Mutations in an antibody Fv modelled against a Methylobacterium DUF2188 protein

A phenylalanine on a strand is the lone aromatic residue in a largely helical site on the target, a DUF2188 domain-containing protein from Methylobacterium. All structures and binding effects described here are computed, and none has been measured.

Target sequence: MWILQWGDSTNRAGGQWNHEEHESSEKALAAAKTKLQMGLFAHAIHSPAGVQWMTGDEITNAVEQDEAVPTP

Starting Fv: VH: QVQLQQSGPEDVKPGASVKISCKASGYETFTKLNKWNWVKQSPGKGLEWLAHIKYDGDATYNPSLKSRATLTVDKSSSTVYLELRSLTSEDSSVYYCARLRELNFIKRMDYWGQGTTVTVSS VL: DIVMTQTPSSLPVSLGDQASISCRSSQSLLDSYGDNALEWYLQKPGQSPKLLIYKASSRASGVPDRFSGSGSGTDFTLKISRVEAEDLGIYYCFQNLETPYTFGAGTKLELK

The predicted pose of the binder on its target:
Amino acid sequence: MWILQWGDSTNRAGGQWNHEEHESSEKALAAAKTKLQMGLFAHAIHSPAGVQWMTGDEITNAVEQDEAVPTP
Amino acid sequence: QVQLQQSGPEDVKPGASVKISCKASGYETFTKLNKWNWVKQSPGKGLEWLAHIKYDGDATYNPSLKSRATLTVDKSSSTVYLELRSLTSEDSSVYYCARLRELNFIKRMDYWGQGTTVTVSS
Amino acid sequence: DIVMTQTPSSLPVSLGDQASISCRSSQSLLDSYGDNALEWYLQKPGQSPKLLIYKASSRASGVPDRFSGSGSGTDFTLKISRVEAEDLGIYYCFQNLETPYTFGAGTKLELK
């Protein structure tokens, strides 16, 4: 499962995240887009191997500016 | 891609009012995550932030405007307006609109209009 | 209001030179998340300002990697590793920590 780490402003300030499981990298990124559109925080996406696939900055840029998405 | 198109130049007399527009086009230009800003540049001088407005019409103004400005949003046309009242020669400037994107708790003014020249002359 | 002080006001260069521009704020620009609310803009003659750097050190999309921002708190620097003709113009630093948002007075990068 791909893991989206997300939260609200309290989570961002406190350095603690909610985890959300997804079957694919595409679904995790789409879920991150939804969080950002709701005014929430997307911290990172991790691969099933536990490797950080995308940082918050990479997620933000991919969602708004169609910048390159790293290969899963 | 976001594009900001401003209304044309204004030549007005002291004491008049002016209302300039900024039309936004492109992907997701009018979301609650964006604020639309106005920035003034006097001839040979730097930049001064004037105000911003949210999608819902909530506006914040630089006190330097002394309540002479009103920002409004027309959601149906994706257009933001700046009205300046009681104009003097000190208001002769180029006025820019700019999108402030606040996404993932990161603020940046990434897209700017072409500017609108306002000339106040007697 | 947060005062932004840029130095120098004018910076004459030759093409290919390294350039360095300083910006100091009257109070810390660190937000509650540890990010600096500091941006750098370039305005070329007859053009609108263009965003170069946000969060003090993050390059905006399409900005060449010869531009780099550094610093934290109250002291910030923009560096251009090899100045090209397209880099000439006026550079502004800008704080978006609190309203009224404020710009530095500008630094004109011009040919010797």
């Amino acid at each position: 499962m791909w893991i989206l780490q997300w939260g609200d402003s309290t989570n961002r300030a406190g350095g603690q995240w909610n985890h959300e499981e997804h079957e694919s990298s595409e679904k995790a990124l789409a879920a991150a887009k939804t969080k950002l559109q709701m005014g929430l925080f997307a911290h990172a996406i991790h691969s099933p191997a536990g490797v950080q696939w995308m940082t918050g900055d990479e997620i933000t840029n991919a969602v708004e500016q169609d910048e390159a998405v790293p290969t899963p | 891609q976001v594009q900001l198109q401003q209304s044309g130049p204004e030549d007005v007399k002291p004491g008049a009012s002016v209302k300039i527009s900024c039309k936004a086009s492109g992907y997701e230009t009018f979301t609650k995550l964006n604020k639309w800003n106005w920035v003034k540049q006097s001839p040979g001088k730097g930049l001064e932030w004037l105000a911003h407005i949210k999608y819902d019409g909530d506006a914040t103004y630089n006190p330097s405007l002394k309540s002479r400005a009103t920002l409004t949003v027309d959601k149906s046309s994706s257009t933001v307006y700046l009205e300046l009242r009681s104009l003097t020669s000190e208001d002769s400037s180029v006025y820019y609109c700019a999108r402030l994107r606040e996404l993932n708790f990161i603020k940046r003014m990434d897209y700017w209009g072409q500017g609108t020249t306002v000339t106040v002359s007697s | 209001d947060i005062v932004m002080t840029q130095t120098p006001s004018s910076l004459p260069v030759s093409l290919g030179d390294q350039a360095s521009i300083s910006c100091r704020s009257s109070q810390s620009l660190l937000d509650s998340y540890g990010d600096n609310a500091l941006e750098w803009y370039l305005q070329k003659p007859g053009q609108s300002p263009k965003l170069l750097i946000y969060k003090a050190s993050s390059r905006a999309s399409g900005v060449p990697d010869r531009f780099s921002g550094s610093g934290s708190g109250t002291d910030f620097t923009l560096k251009i590793s090899r100045v090209e003709a397209e880099d000439l113009g006026i550079y502004y630093c800008f704080q978006n920590l609190e309203t009224p948002y404020t710009f530095g007075a500008g630094t004109k990068l011009e040919l010797k």

Numbering is sequential along each chain. Binder residues are labelled heavy or light, and unlabelled residues are the target's. Each design is built on and compared with the reference, the best design so far, which is initially the starting Fv.

Heavy N104D is predicted to impair binding severely. This CDR-H3 asparagine rests against L36, F41, A42 and T60, and hydrogen-bonds to T60 and the backbones of A42 and G56. The aspartate variant cannot be placed reliably, probably because it loses the amide's donor group and brings a charge into a close-fitting site.

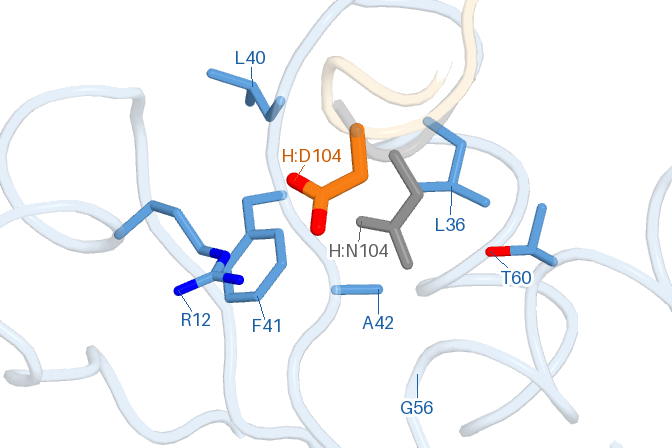
Heavy N104D laid onto the reference pose near A42, G56 and T60, with the old side chain gray, the new one orange and target residues blue. These views use one predicted model apiece and draw its polar contacts as dashes; the description keeps to bonds found in a majority of the models.

With heavy F105P, the modelled interface deteriorates sharply. The phenylalanine lies against F41, whereas the variant has no dependable binding mode. Proline may distort the CDR-H3 backbone right beside heavy N104.

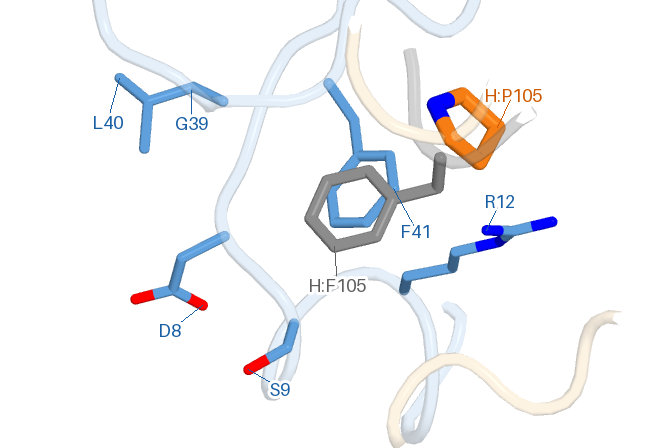
Heavy F105P with target S9, R12 and F41.

Light Y33R is predicted to be strongly deleterious. The CDR-L1 tyrosine packs against R12, and with arginine the complex becomes uncertain. Replacing an aromatic partner for R12 with a like charge is a plausible cause.

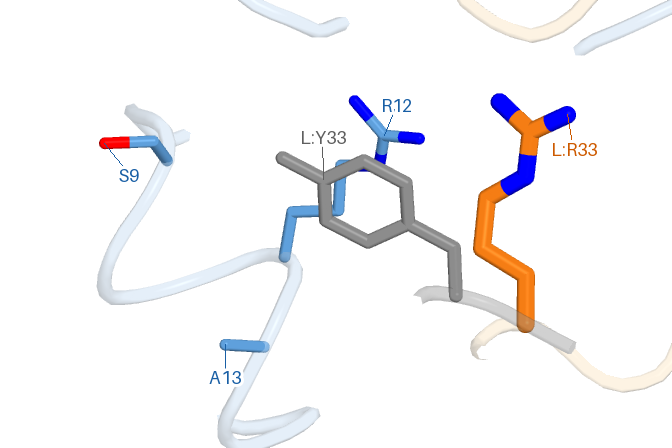
Light Y33R with target S9, R12 and A13.

Heavy R99E + heavy R101L + light Y33E is predicted to impair binding greatly, leaving no trustworthy pose. Both CDR-H3 arginines form salt bridges with E64 in the reference. The mutations remove these, put an acid near E64 and take the ring away from R12, so no single one can be blamed.

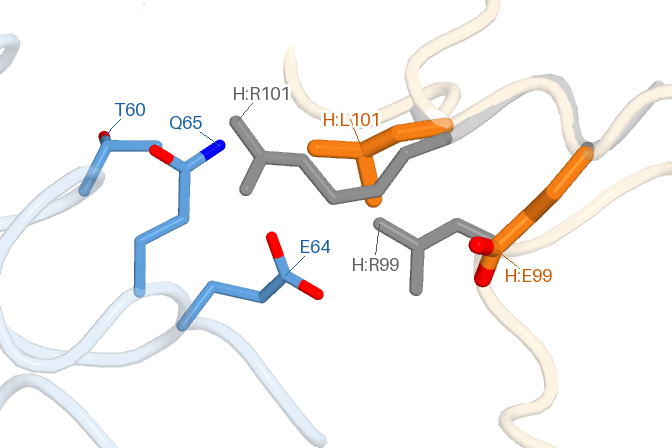
Heavy R99E + R101L laid onto the reference pose near T60, E64 and Q65.

For heavy L33V + F105Y + R108L, the modelled interface deteriorates. The pose shifts, and heavy Y105 leaves F41 for R12, G56 and a hydrogen bond with H43. Heavy V33, like the leucine before it, only brushes the target, and heavy L108 loses the arginine's light contact with N61, E64 and Q65. Heavy F30 gains packing against K33, but light S61 loses its hydrogen bond to E67. The individual effects cannot be separated.

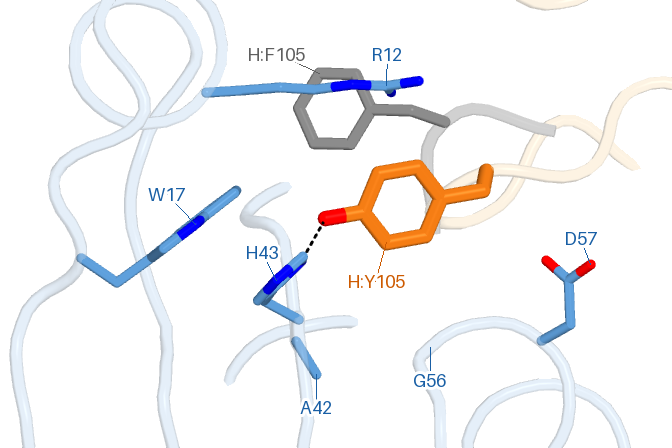
Heavy F105Y near R12, H43 and G56, with the old binder laid onto the new pose.

Heavy D110N is predicted to improve binding. The CDR-H3 aspartate sits close to the similarly charged E64, which the neutral asparagine merely grazes, so relief of repulsion is the likely reason. The framework residue light Y54 also gains a hydrogen bond to D57. This design becomes the reference.

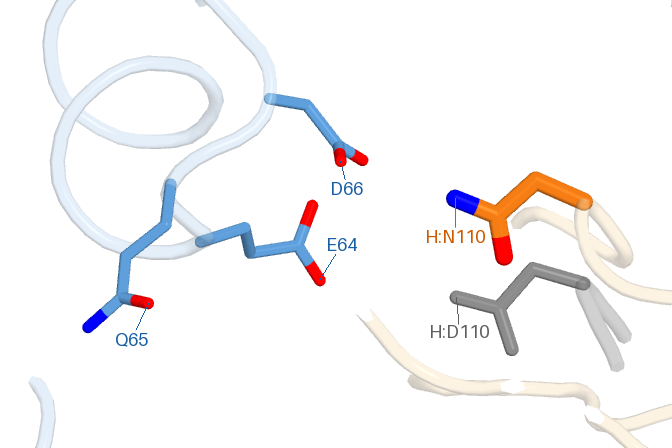
Heavy D110N with target E64, Q65 and D66.

The modelled interface deteriorates greatly with heavy N104V, and no reliable pose emerges. Valine is uncharged, but its side chain cannot make the asparagine's hydrogen bonds to A42, G56 and T60. Together with the aspartate result, this suggests a need for the amide itself.

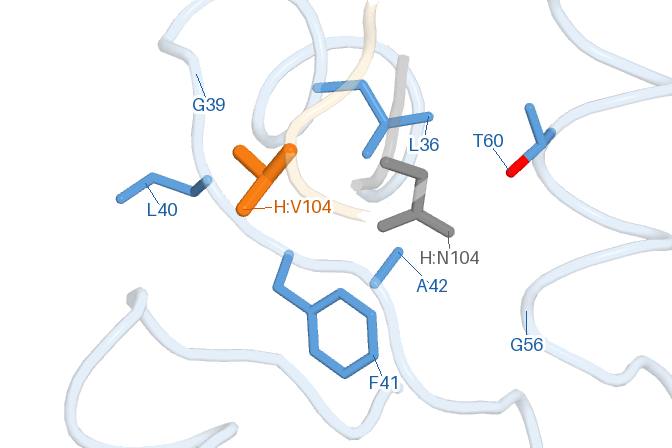
Heavy N104V laid onto the reference pose near L36, A42, G56 and T60.

Heavy F30D + heavy N104D + light Y54D is predicted to be highly deleterious, and the binding mode is unresolved. In the reference, heavy F30 of CDR-H1 covers K33, L36, Q37 and V63, while light Y54 packs against and hydrogen-bonds to D57. Aspartate seems ill-suited to either role, but heavy N104D was severely damaging alone and could account for the result.

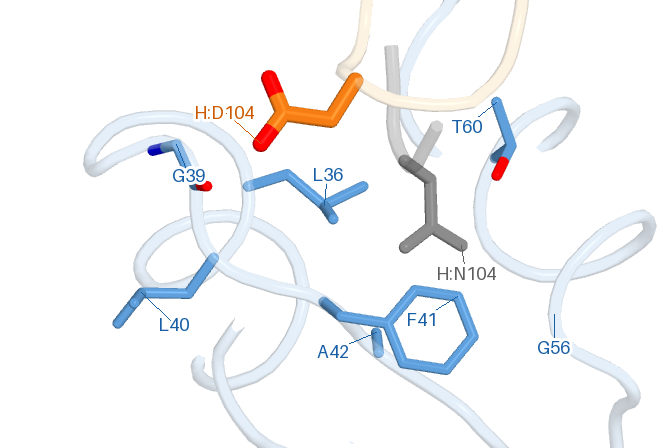
Heavy N104D laid onto the reference pose near F41, A42, G56 and T60.

With heavy T29I + A59T + F105N, the modelled interface improves. In CDR-H1, heavy I29 packs against K33 and Q37, where threonine only skimmed K33. Heavy N105 gives up the phenylalanine's contact with S9, stays against R12 and F41, and adds a hydrogen bond to R12. Heavy position 59, in CDR-H2, makes no lasting contact before or after. The added packing and the hydrogen bond may both help, and all three mutations pass into the reference.

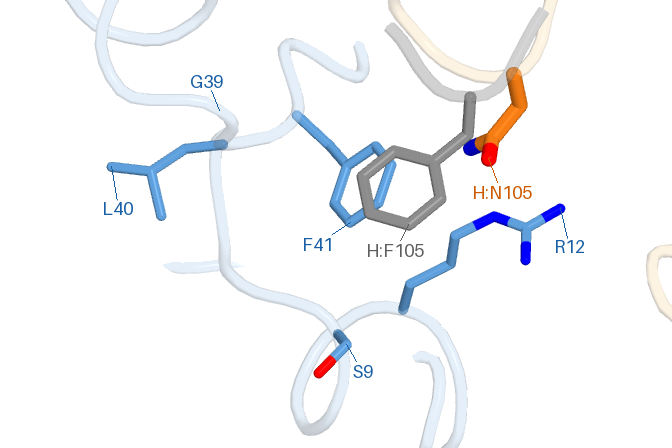
Heavy F105N with target S9, R12 and F41.

Heavy I29L + heavy L103E + light S58G is predicted to impair binding severely, with no credible pose. The mutations alter the side chain against K33 and Q37, replace a CDR-H3 leucine lying on L36, T60 and E64, and remove a CDR-L2 hydroxyl bonded to D57. A glutamate forced against L36 and E64 is the likeliest cause, though it is not tested alone.

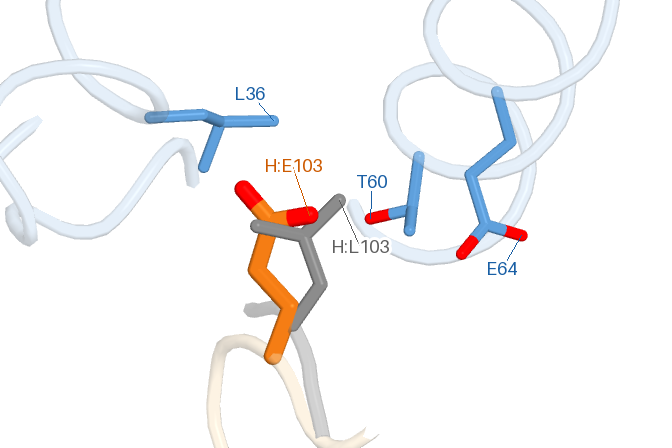
Heavy L103E laid onto the reference pose near L36, T60 and E64.

Heavy N104S is predicted to be very deleterious. Serine touches L36 and F41 and keeps the hydrogen bond to the A42 backbone, but loses those to G56 and T60. The neighbouring heavy N105 also loses hold of R12 and F41. A small polar group appears unable to span the site as the amide does.

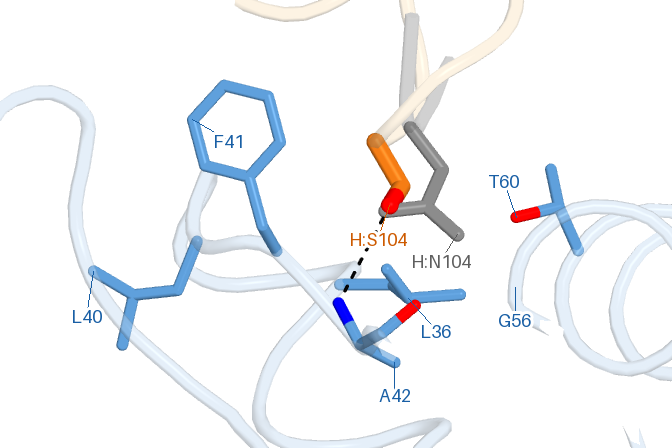
Heavy N104S with target L36, A42, G56 and T60.

Heavy G26P is predicted to be beneficial. Neither residue holds a steady contact with the target, but further along CDR-H1, heavy E28 and I29 now pack against E67, and the heavy I29 backbone hydrogen-bonds to it. Heavy R101 loses its packing against E64. The effect seems indirect, perhaps because replacing a flexible glycine changes how the loop sits. The mutation joins the reference.

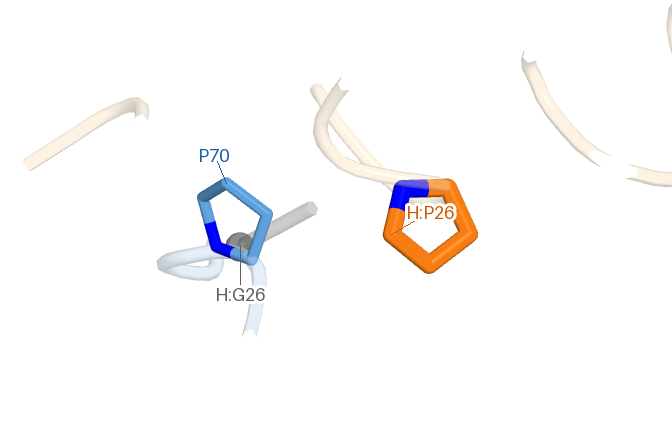
Heavy G26P near P70, with the old binder laid onto the new pose.

After heavy R99D, the modelled interface deteriorates. The arginine now only grazes E64, and the aspartate has no persistent contact. Heavy N110 gains a hydrogen bond to E64, but the heavy I29 and F30 backbones lose theirs to E67. As with the earlier glutamate here, negative charge may be unwelcome near this acidic surface.

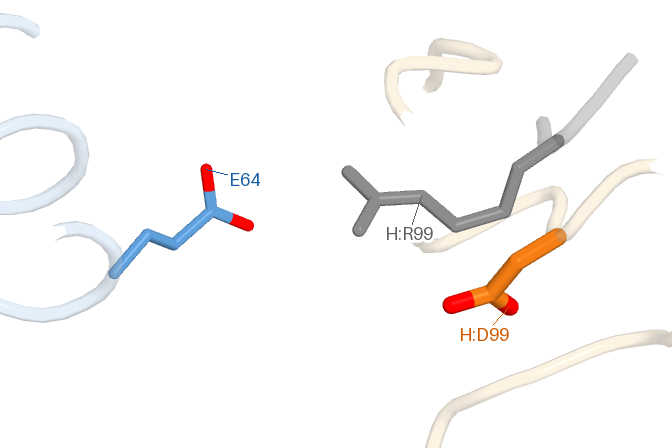
Heavy R99D with target E64.

Heavy Y27F is predicted to be neutral. Either CDR-H1 ring makes only glancing contact with A68, so the hydroxyl appears to add little. The reference keeps its tyrosine.

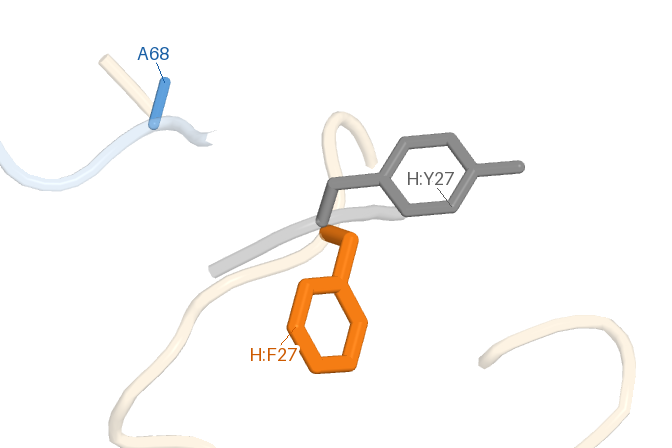
Heavy Y27F with target A68.

With heavy P26Q, the modelled interface is about as good as before, and the reference stands. Glutamine packs against A68, where proline had no stable contact, without a clear gain. Since it performs similarly, the earlier improvement may owe more to removing glycine than to proline's ring.

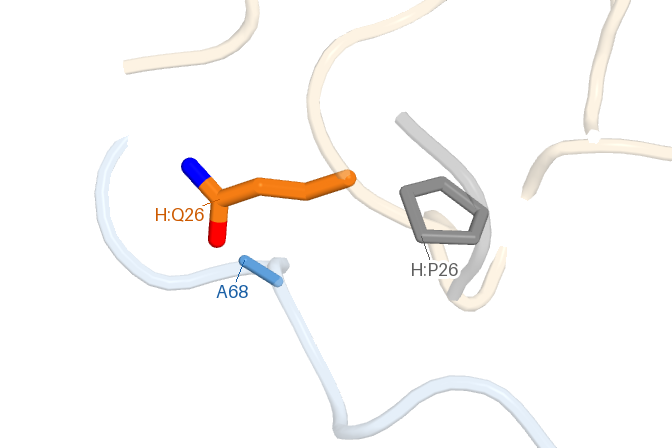
Heavy P26Q near A68, with the old binder laid onto the new pose.

The best design carries heavy G26P + T29I + A59T + F105N + D110N with an unchanged light chain. Its interface is modelled with confidence, and it is predicted to bind far better than the starting Fv.

Final Fv: VH: QVQLQQSGPEDVKPGASVKISCKASPYEIFTKLNKWNWVKQSPGKGLEWLAHIKYDGDTTYNPSLKSRATLTVDKSSSTVYLELRSLTSEDSSVYYCARLRELNNIKRMNYWGQGTTVTVSS VL: DIVMTQTPSSLPVSLGDQASISCRSSQSLLDSYGDNALEWYLQKPGQSPKLLIYKASSRASGVPDRFSGSGSGTDFTLKISRVEAEDLGIYYCFQNLETPYTFGAGTKLELK

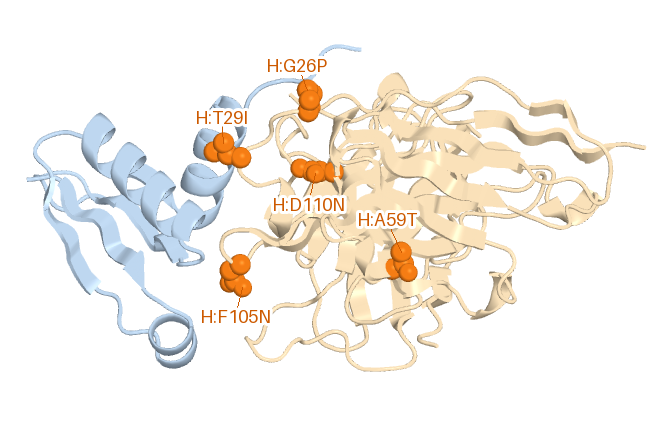
The whole final complex, with the target pale blue, the binder pale orange and side chains that differ from the start as orange spheres.

Against this target, the predictions most clearly favor asparagine at heavy 104, linking T60 with the backbones of A42 and G56; aspartate, valine and serine all fare much worse. Around it, the best model places hydrophobic heavy F30 against L36, Q37 and V63, and heavy L103 and I106 against T60, although these are not tested singly. R12 is met by an aromatic ring at light 33 and a neutral hydrogen-bonding partner at heavy 105.

On the acidic side, the predictions favor positive or neutral partners: heavy R101 for E64 and E67, heavy R108 for E64, light K55 and Y54 for D57, and the CDR-H1 backbone for E67, with proline or glutamine in place of glycine at heavy 26. They disfavor acids at heavy 99 and 110 near E64, arginine at light 33 facing R12, and proline at heavy 105.